# A minibinder on the sheet of TrbH

The binder covers a β-sheet surface of the conjugal transfer protein TrbH from Hyphomicrobiales. This 68-residue minibinder pairs a short strand with the sheet's edge and lays two helices across its face. Structures and outcomes throughout are model predictions, not experimental results.

Target sequence: MSGPAASAIAGDMVSTLAEQIGPGTATVSLKQDGSPFGQALEASLKGWGYAVVTDQKTDGTTRTVPLAYVVIPFEGQVLARLSTNSVELGRAYTVTTMSAQPASALSVMQRG

Starting binder: QYYSIQEDFAVGSLDPELEKRLEKAMEKLLEYVEENFSHYGKGKFSAEELEEIQDEFSKLMREAWEEQ

Modelled complex:
Amino acid sequence: MSGPAASAIAGDMVSTLAEQIGPGTATVSLKQDGSPFGQALEASLKGWGYAVVTDQKTDGTTRTVPLAYVVIPFEGQVLARLSTNSVELGRAYTVTTMSAQPASALSVMQRG
Amino acid sequence: QYYSIQEDFAVGSLDPELEKRLEKAMEKLLEYVEENFSHYGKGKFSAEELEEIQDEFSKLMREAWEEQ
Repeated sequence: MSGPAASAIAGDMVSTLAEQIGPGTATVSLKQDGSPFGQALEASLKGWGYAVVTDQKTDGTTRTVPLAYVVIPFEGQVLARLSTNSVELGRAYTVTTMSAQPASALSVMQRG
Repeated sequence: QYYSIQEDFAVGSLDPELEKRLEKAMEKLLEYVEENFSHYGKGKFSAEELEEIQDEFSKLMREAWEEQ
């Protein structure tokens, strides 16, 4: 997945995440694997004001929101999911080297 | 080996047990797609097909997250 496509997807999903949990008030724990999506996700979270912890174990003294992600490509389409303890987001996208466009409605599911 | 689909997938969680369950959920989704969509790998999914795949994905993600 291209950098621009990854940035578009991450931005779309993080904007919705911010609506669900509030912008700029949490530290997010994220596994940074160096992938285009992992890098875009960290950047988007920081752009919304979240602190991001990526490579260091956090003791019980730092209150974090654990963020999990799954990205699955299907020949010019991508399925993306972001999950926290309280919310799960999912959307499909049509991707090019320069962009990503939604190909489905964005699913928002509260964890209960 | 077929690299075109698998090169771009990503699974990430700082909880190693959750990450393993999410990886398994992704594998189960790929199996579901291969078994239920005969043109997989030969073209784009329609909006209706994506909705079906997303519904299964949501179920598998919920199970992975809740599994102990």

Each candidate alters the incumbent, the best design so far. Changed residues belong to the binder, and the residues they touch belong to the target.

## The edge strand and the helices

The first candidate changes Ala10 to Leu and Leu29 to Phe. Ala10, in the strand, rests on Tyr69 and Val71, while Leu29, in the first helix, grazes Ile72 and Leu79. Where both changes are made, predicted affinity is preserved, and the incumbent stays. Leu10 reaches Ser35 and Phe37, and Phe29 settles against Ile72, Phe74 and Leu79. Binder Leu30 and Val33 lose Phe74, which may offset those gains.

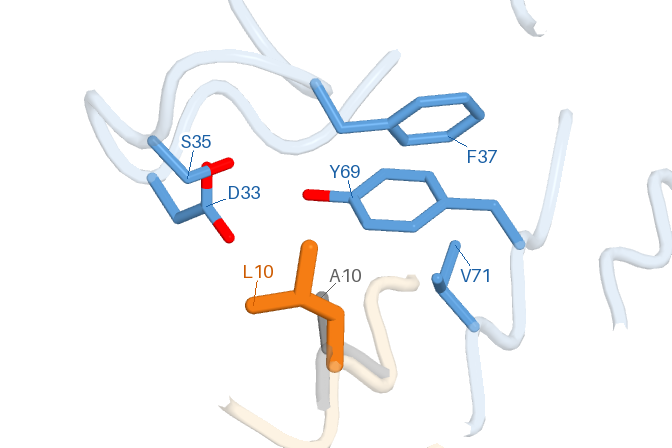
Ala10 to Leu near target Ser35, Phe37 and Val71, with the old side chain gray, the new one orange and target residues blue. Dashes in these pictures mark polar contacts in a single prediction; the description keeps to bonds found in a majority of the models.

Gln54 to Tyr replaces a second-helix residue that lies against Leu79 and Arg91 and has a backbone hydrogen bond with Arg81. This variant, set against the incumbent, is a weaker predicted binder. Tyrosine hydrogen-bonds to the Gly90 backbone, but the Arg81 bond goes, and binder Leu50 and Ile53 lose contacts. The ring probably disturbs how the helix sits.

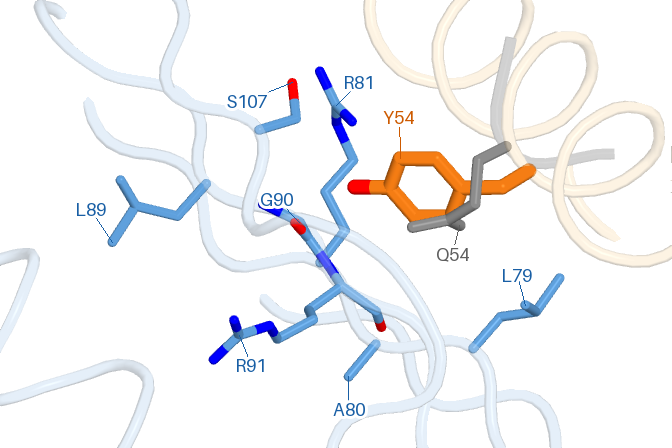
Gln54 to Tyr near target Arg81, Gly90 and Arg91.

Next come Lys42 to Met and Trp65 to Leu. Lys42, in a loop, has no steady partner; Trp65, late in the second helix, touches Ala68, Ser83, Thr84 and Arg111. Relative to the incumbent, this variant is predicted to bind better, and both changes are carried forward. Met42 only brushes Glu75, Leu65 sits on Ser83 and Glu88, and binder Ser58 gains a hydrogen bond to Arg81. The smaller leucine may let the helix settle, though this candidate cannot separate the two changes.

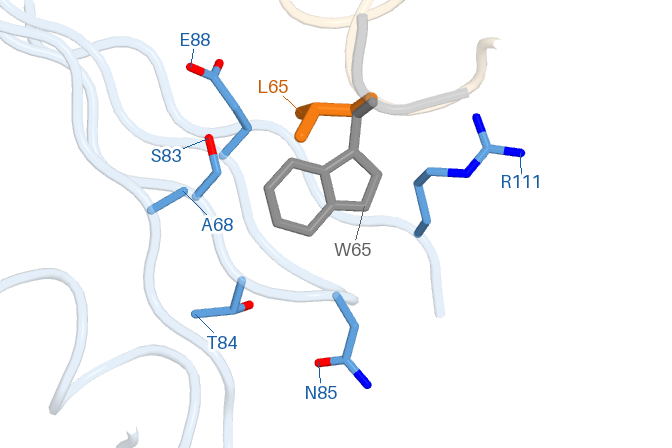
Trp65 to Leu near target Ser83, Glu88 and Arg111.

Ser58 to Ala removes the hydroxyl that bonds to Arg81. Checked in silico, it looks like a wash, so serine stays. Alanine hardly reaches Arg81, while binder Ile53 regains Leu79. The hydrogen bond appears dispensable, perhaps because water can satisfy both partners.

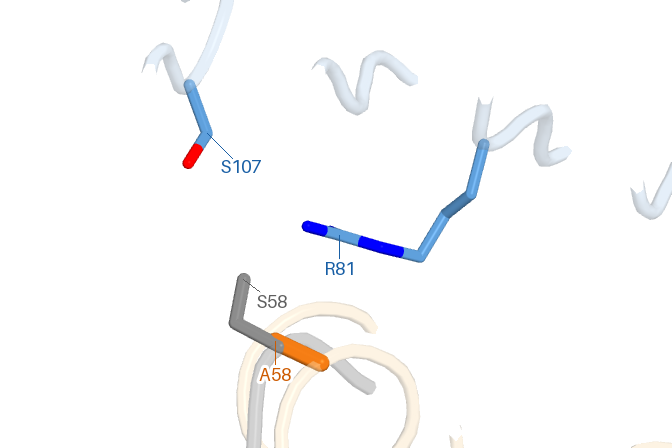
Ser58 to Ala near target Arg81 and Ser107.

Binder Leu30, in the first helix, leans on Phe74 and now becomes Tyr. This seems to leave predicted affinity intact and is not kept. Tyrosine holds Phe74 and adds Ile72, while binder Phe9 loses Pro73. A ring can apparently provide the same nonpolar cover as leucine.

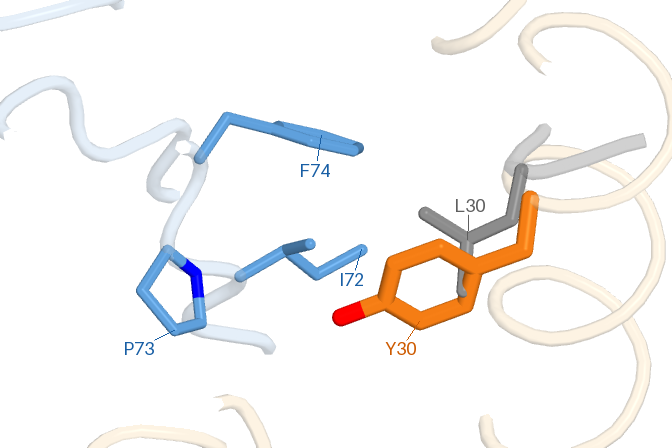
Binder Leu30 to Tyr near target Ile72 and Phe74.

Glu7 to Asp shortens a loop residue that just skims Pro73. The short version from the model: likely no change, and the incumbent stands. Aspartate keeps the charge and has no steady contact, suggesting that this position contributes little.

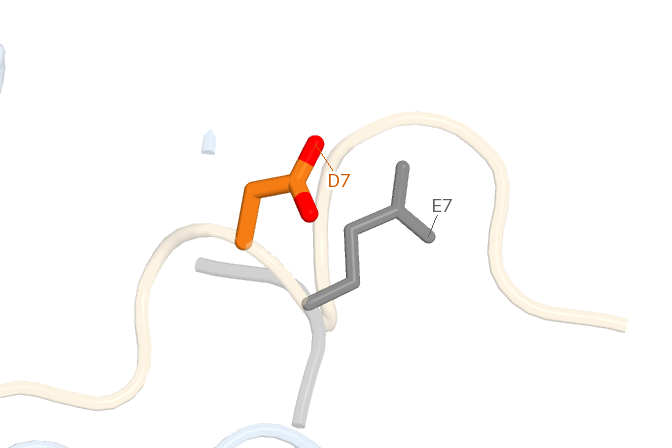
Glu7 to Asp, with no target residue near enough to draw.

## The sheet face and its flanking loops

Ala10 to Leu is now paired with Leu50 to Phe. Ala10 sits on Val71, and Leu50, in the second helix, touches Gln77, Ala92 and Ala103. With both made, computed affinity slips. Leu10 again reaches Ser35 and Phe37, while Phe50 trades Ala103 for Phe74 and Leu79. Binder Gln54 loses its Arg81 bond and Met61 loses Glu88, so the ring may shift the helix.

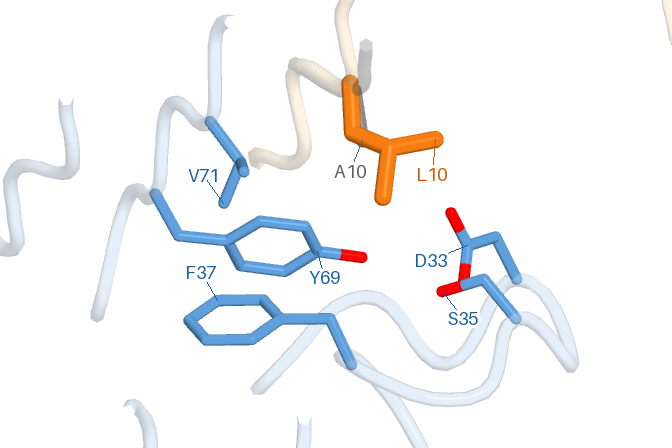
Ala10 to Leu near target Ser35, Phe37 and Val71.

Ile53 to Tyr and Ser58 to Leu enlarge two second-helix residues, one grazing Leu79 and the other bonded to Arg81. This variant is predicted to be a far weaker binder than the incumbent. The model cannot place it with confidence, so there are no new contacts to interpret. Crowding against the sheet is plausible, from either change.

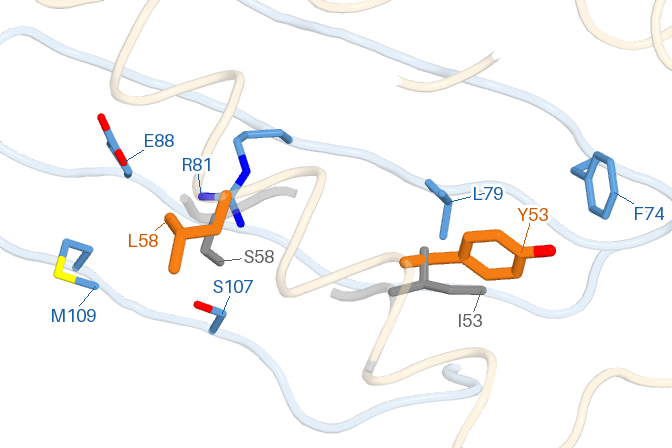
Ser58 to Leu and Ile53 to Tyr near target Phe74, Leu79 and Arg81.

Asp8 to Ser comes with Leu65 to Trp. Asp8, in a loop, hydrogen-bonds to the backbone of Met1, and Leu65 touches Ser83 and Glu88. Relative to the incumbent, this candidate is expected to bind worse. Ser8 loses Met1, and Trp65 leaves Glu88 for Thr84, Asn85 and Arg111. Either the lost bond or the bulky ring could be responsible.

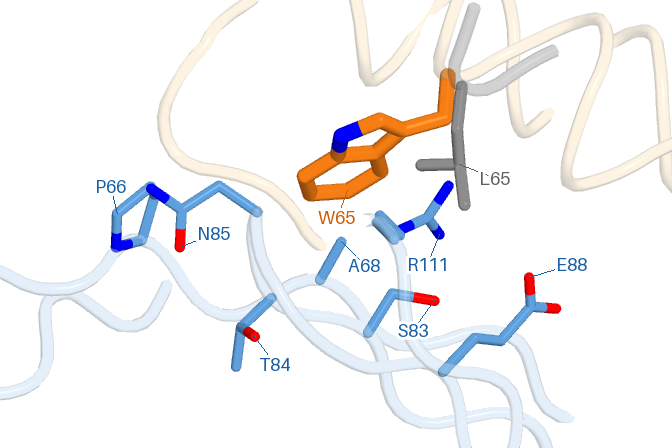
Leu65 to Trp near target Ser83, Asn85, Glu88 and Arg111.

The next changes are Leu18 to Phe and Phe45 to Arg. Leu18, in the first helix, brushes Ala68; Phe45, in the loop between the helices, covers Phe74 and has a backbone hydrogen bond with Gln77. In silico, the pair looks like a downgrade. Phe18 rests on Ala68 and Arg45 keeps the backbone bond, but both Arg45 and binder Tyr40 are out of contact with Phe74. Breaking up this aromatic cluster is a likely cost, though the changes are not separated.

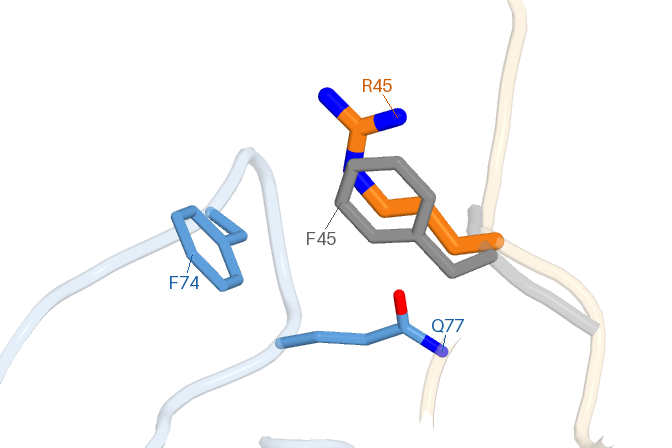
Phe45 to Arg near target Phe74 and Gln77.

Binder Leu30, still against Phe74, becomes Asp. This seems to diminish affinity in the model. Aspartate scarcely meets the ring, and binder Ser58 and Arg62 lose Arg81 and Met109, respectively. Since tyrosine is tolerated, the site probably needs nonpolar surface, which a short, charged side chain cannot supply.

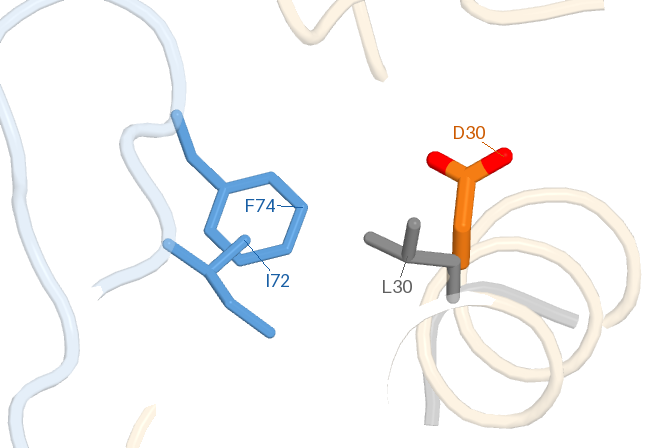
Binder Leu30 to Asp near target Ile72 and Phe74.

Met42 to Tyr and Ser58 to Trp replace a glancing contact with Glu75 and a hydrogen bond to Arg81. The prediction, in short: likely worse binding. Tyr42 remains peripheral, while Trp58 spreads over Arg81, Glu88 and Met109, and binder Met61 loses Glu88. Alongside the alanine and leucine candidates, this hints that position 58 suits small residues, although neither large one is tested alone.

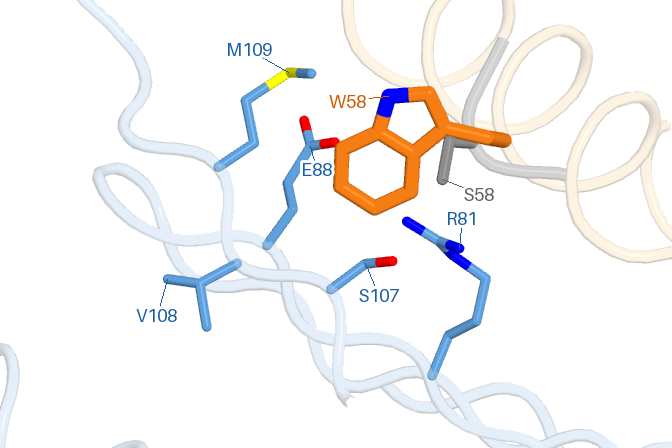
Ser58 to Trp near target Arg81, Glu88 and Met109.

Asp8 to Asn accompanies Leu22 to Tyr. Asp8 bonds to Met1, and Leu22, in the first helix, sits on Val70. Where both are made, predicted affinity falls steeply. Asn8 loses Met1, while Tyr22 extends to Ala68 and hydrogen-bonds to Ser83. Binder Phe9, Gln54 and Met61 all lose contacts, suggesting that tyrosine wedges the binder out of position, though Asn8 may contribute.

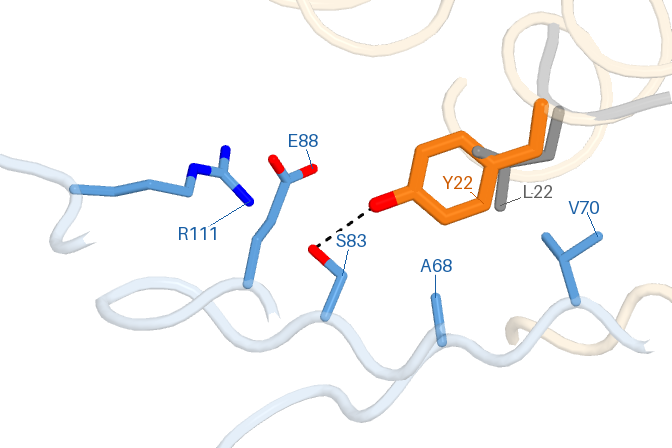
Leu22 to Tyr near target Ala68, Val70 and Ser83.

## The rim of the interface

Ala10 to Met and Gly41 to Arg alter the strand residue on Val71 and a loop residue skimming Glu75. This variant is an equivalent binder by prediction, and the incumbent stays. Met10 reaches Phe37, Arg41 finds no steady partner, and binder Tyr40 loses Phe74. A gain at the strand could be masked by a loss in the loop.

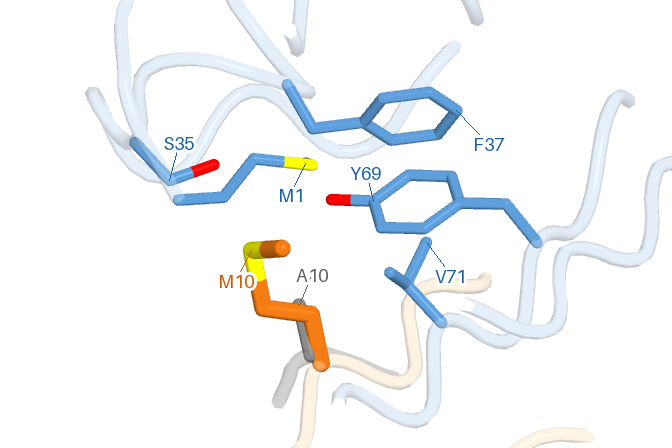
Ala10 to Met near target Phe37 and Val71.

Phe45 to Ala removes the ring that covers Phe74. Relative to the incumbent, it is predicted to bind worse. The backbone bond with Gln77 survives and only the Phe74 contact disappears. This points to the ring itself as valuable, consistent with the arginine candidate.

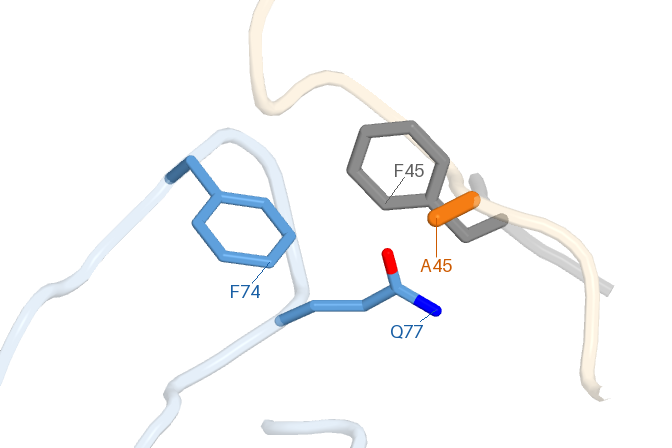
Phe45 to Ala near target Phe74 and Gln77.

Leu14 to Glu and Met42 to Glu add charge to two loops. Leu14 touches target Ser29, Leu30, Lys31 and Asp55 and has a backbone bond with Gln56; Met42 brushes Glu75. The computed result looks like a wash, and neither is kept. Glu14 still touches target Ser29, Leu30, Lys31 and Gln56, and Glu42 stays marginal. Both positions are probably exposed enough to tolerate charge.

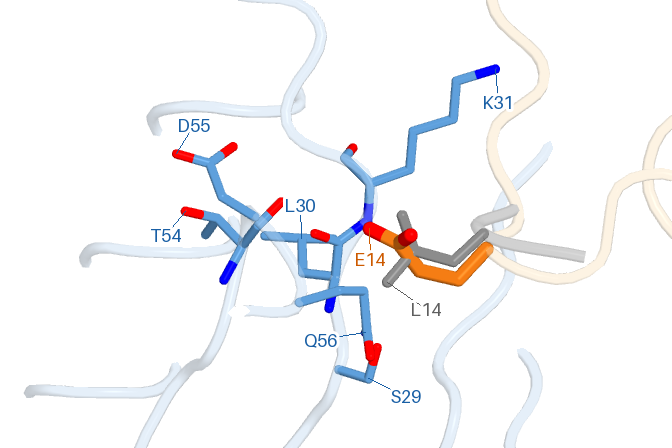
Leu14 to Glu near target Ser29, Leu30, Lys31 and Gln56.

## The strand and the end of the second helix

Ala10 to Leu is made alone, where alanine rests on Val71 and pairs with its backbone. It seems to enhance predicted affinity, and this design becomes the incumbent. Leucine keeps the pairing and adds Ser35, Phe37 and Tyr69, probably filling a largely nonpolar hollow beyond alanine's reach. In hindsight, Phe50 is the likely liability in its earlier pairing, and Phe29 may have cancelled a gain.

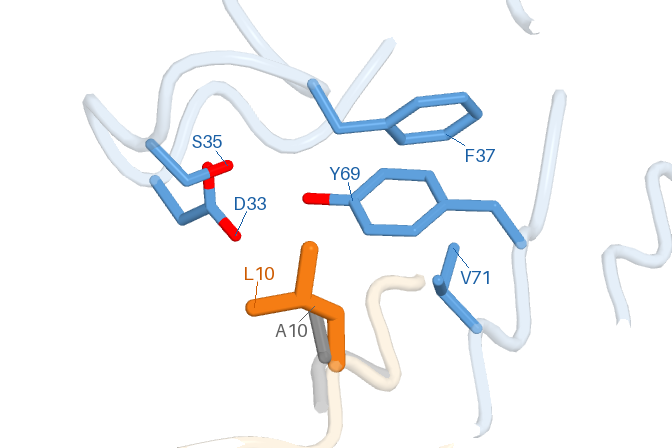
Ala10 to Leu near target Ser35, Phe37, Tyr69 and Val71.

Ser58 to Ala is combined with Leu65 to Trp. In this incumbent, Ser58 bonds to Arg81 and Ser107, while Leu65 touches Ser83, Glu88 and Arg111, with a backbone bond to the last. The short version: likely worse predicted binding. These hydrogen bonds disappear, and Trp65 again leaves Glu88. Alanine was tolerated earlier, so suspicion falls on tryptophan.

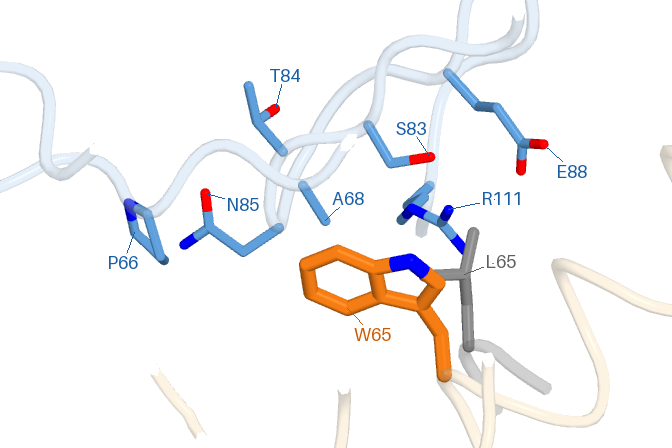
Leu65 to Trp near target Ser83, Glu88 and Arg111.

Leu65 to Trp is made by itself, replacing the same contacts with Ser83, Glu88 and Arg111. Predicted affinity slips. Tryptophan gains Ala68, Thr84 and Asn85 but loses Glu88 and the Arg111 bond, and binder Ser58 loses Ser107. The ring probably seats the helix less well despite its wider reach, which supports leucine as a source of the earlier gain, when it arrived together with Met42.

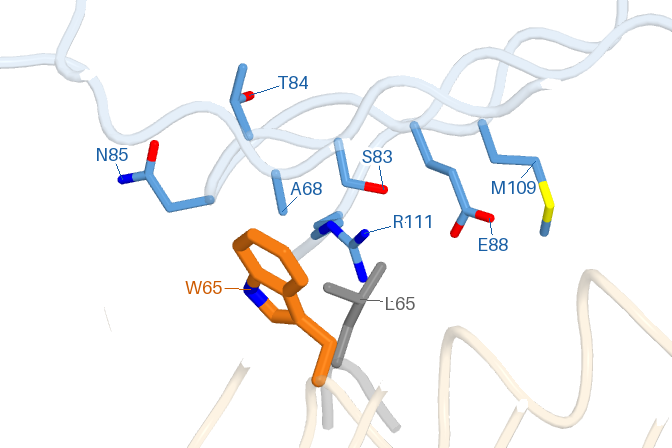
Leu65 to Trp near target Ala68, Ser83, Asn85 and Arg111.

## What TrbH wants from a binder

The best design carries Ala10 to Leu, Lys42 to Met and Trp65 to Leu. It is predicted to bind better than the start, with a confidently modelled interface.

Final binder: QYYSIQEDFLVGSLDPELEKRLEKAMEKLLEYVEENFSHYGMGKFSAEELEEIQDEFSKLMREALEEQ

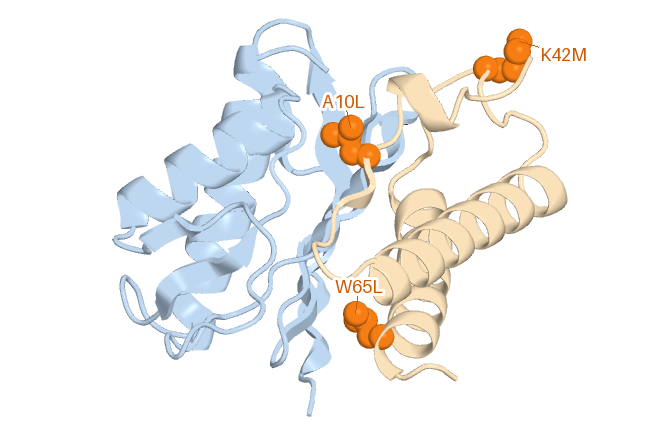
The final complex, with the target pale blue, the binder pale orange and side chains that differ from the start as orange spheres.

The predictions favor a strand paired with target Tyr69 and Val71, with leucine at binder position 10 reaching Phe37. They favor nonpolar cover for target Phe74, from phenylalanine at position 45 and leucine or tyrosine at 30. Binder Met26, Phe57 and Met61 cover the sheet around target Val70 and Ile72, though they are never varied. Along the second helix, the preferred residues are leucine at 50 and 65, glutamine at 54, and serine or alanine at 58. Positions 7, 14 and 42 appear permissive.

The predictions disfavor stripping nonpolar cover from target Phe74 or placing charge against it. They also disfavor larger rings at binder positions 50, 54 and 65, and possibly extra bulk at 22, 53 and 58. On this sheet, a bigger side chain often gains contacts of its own while costing those of its neighbors.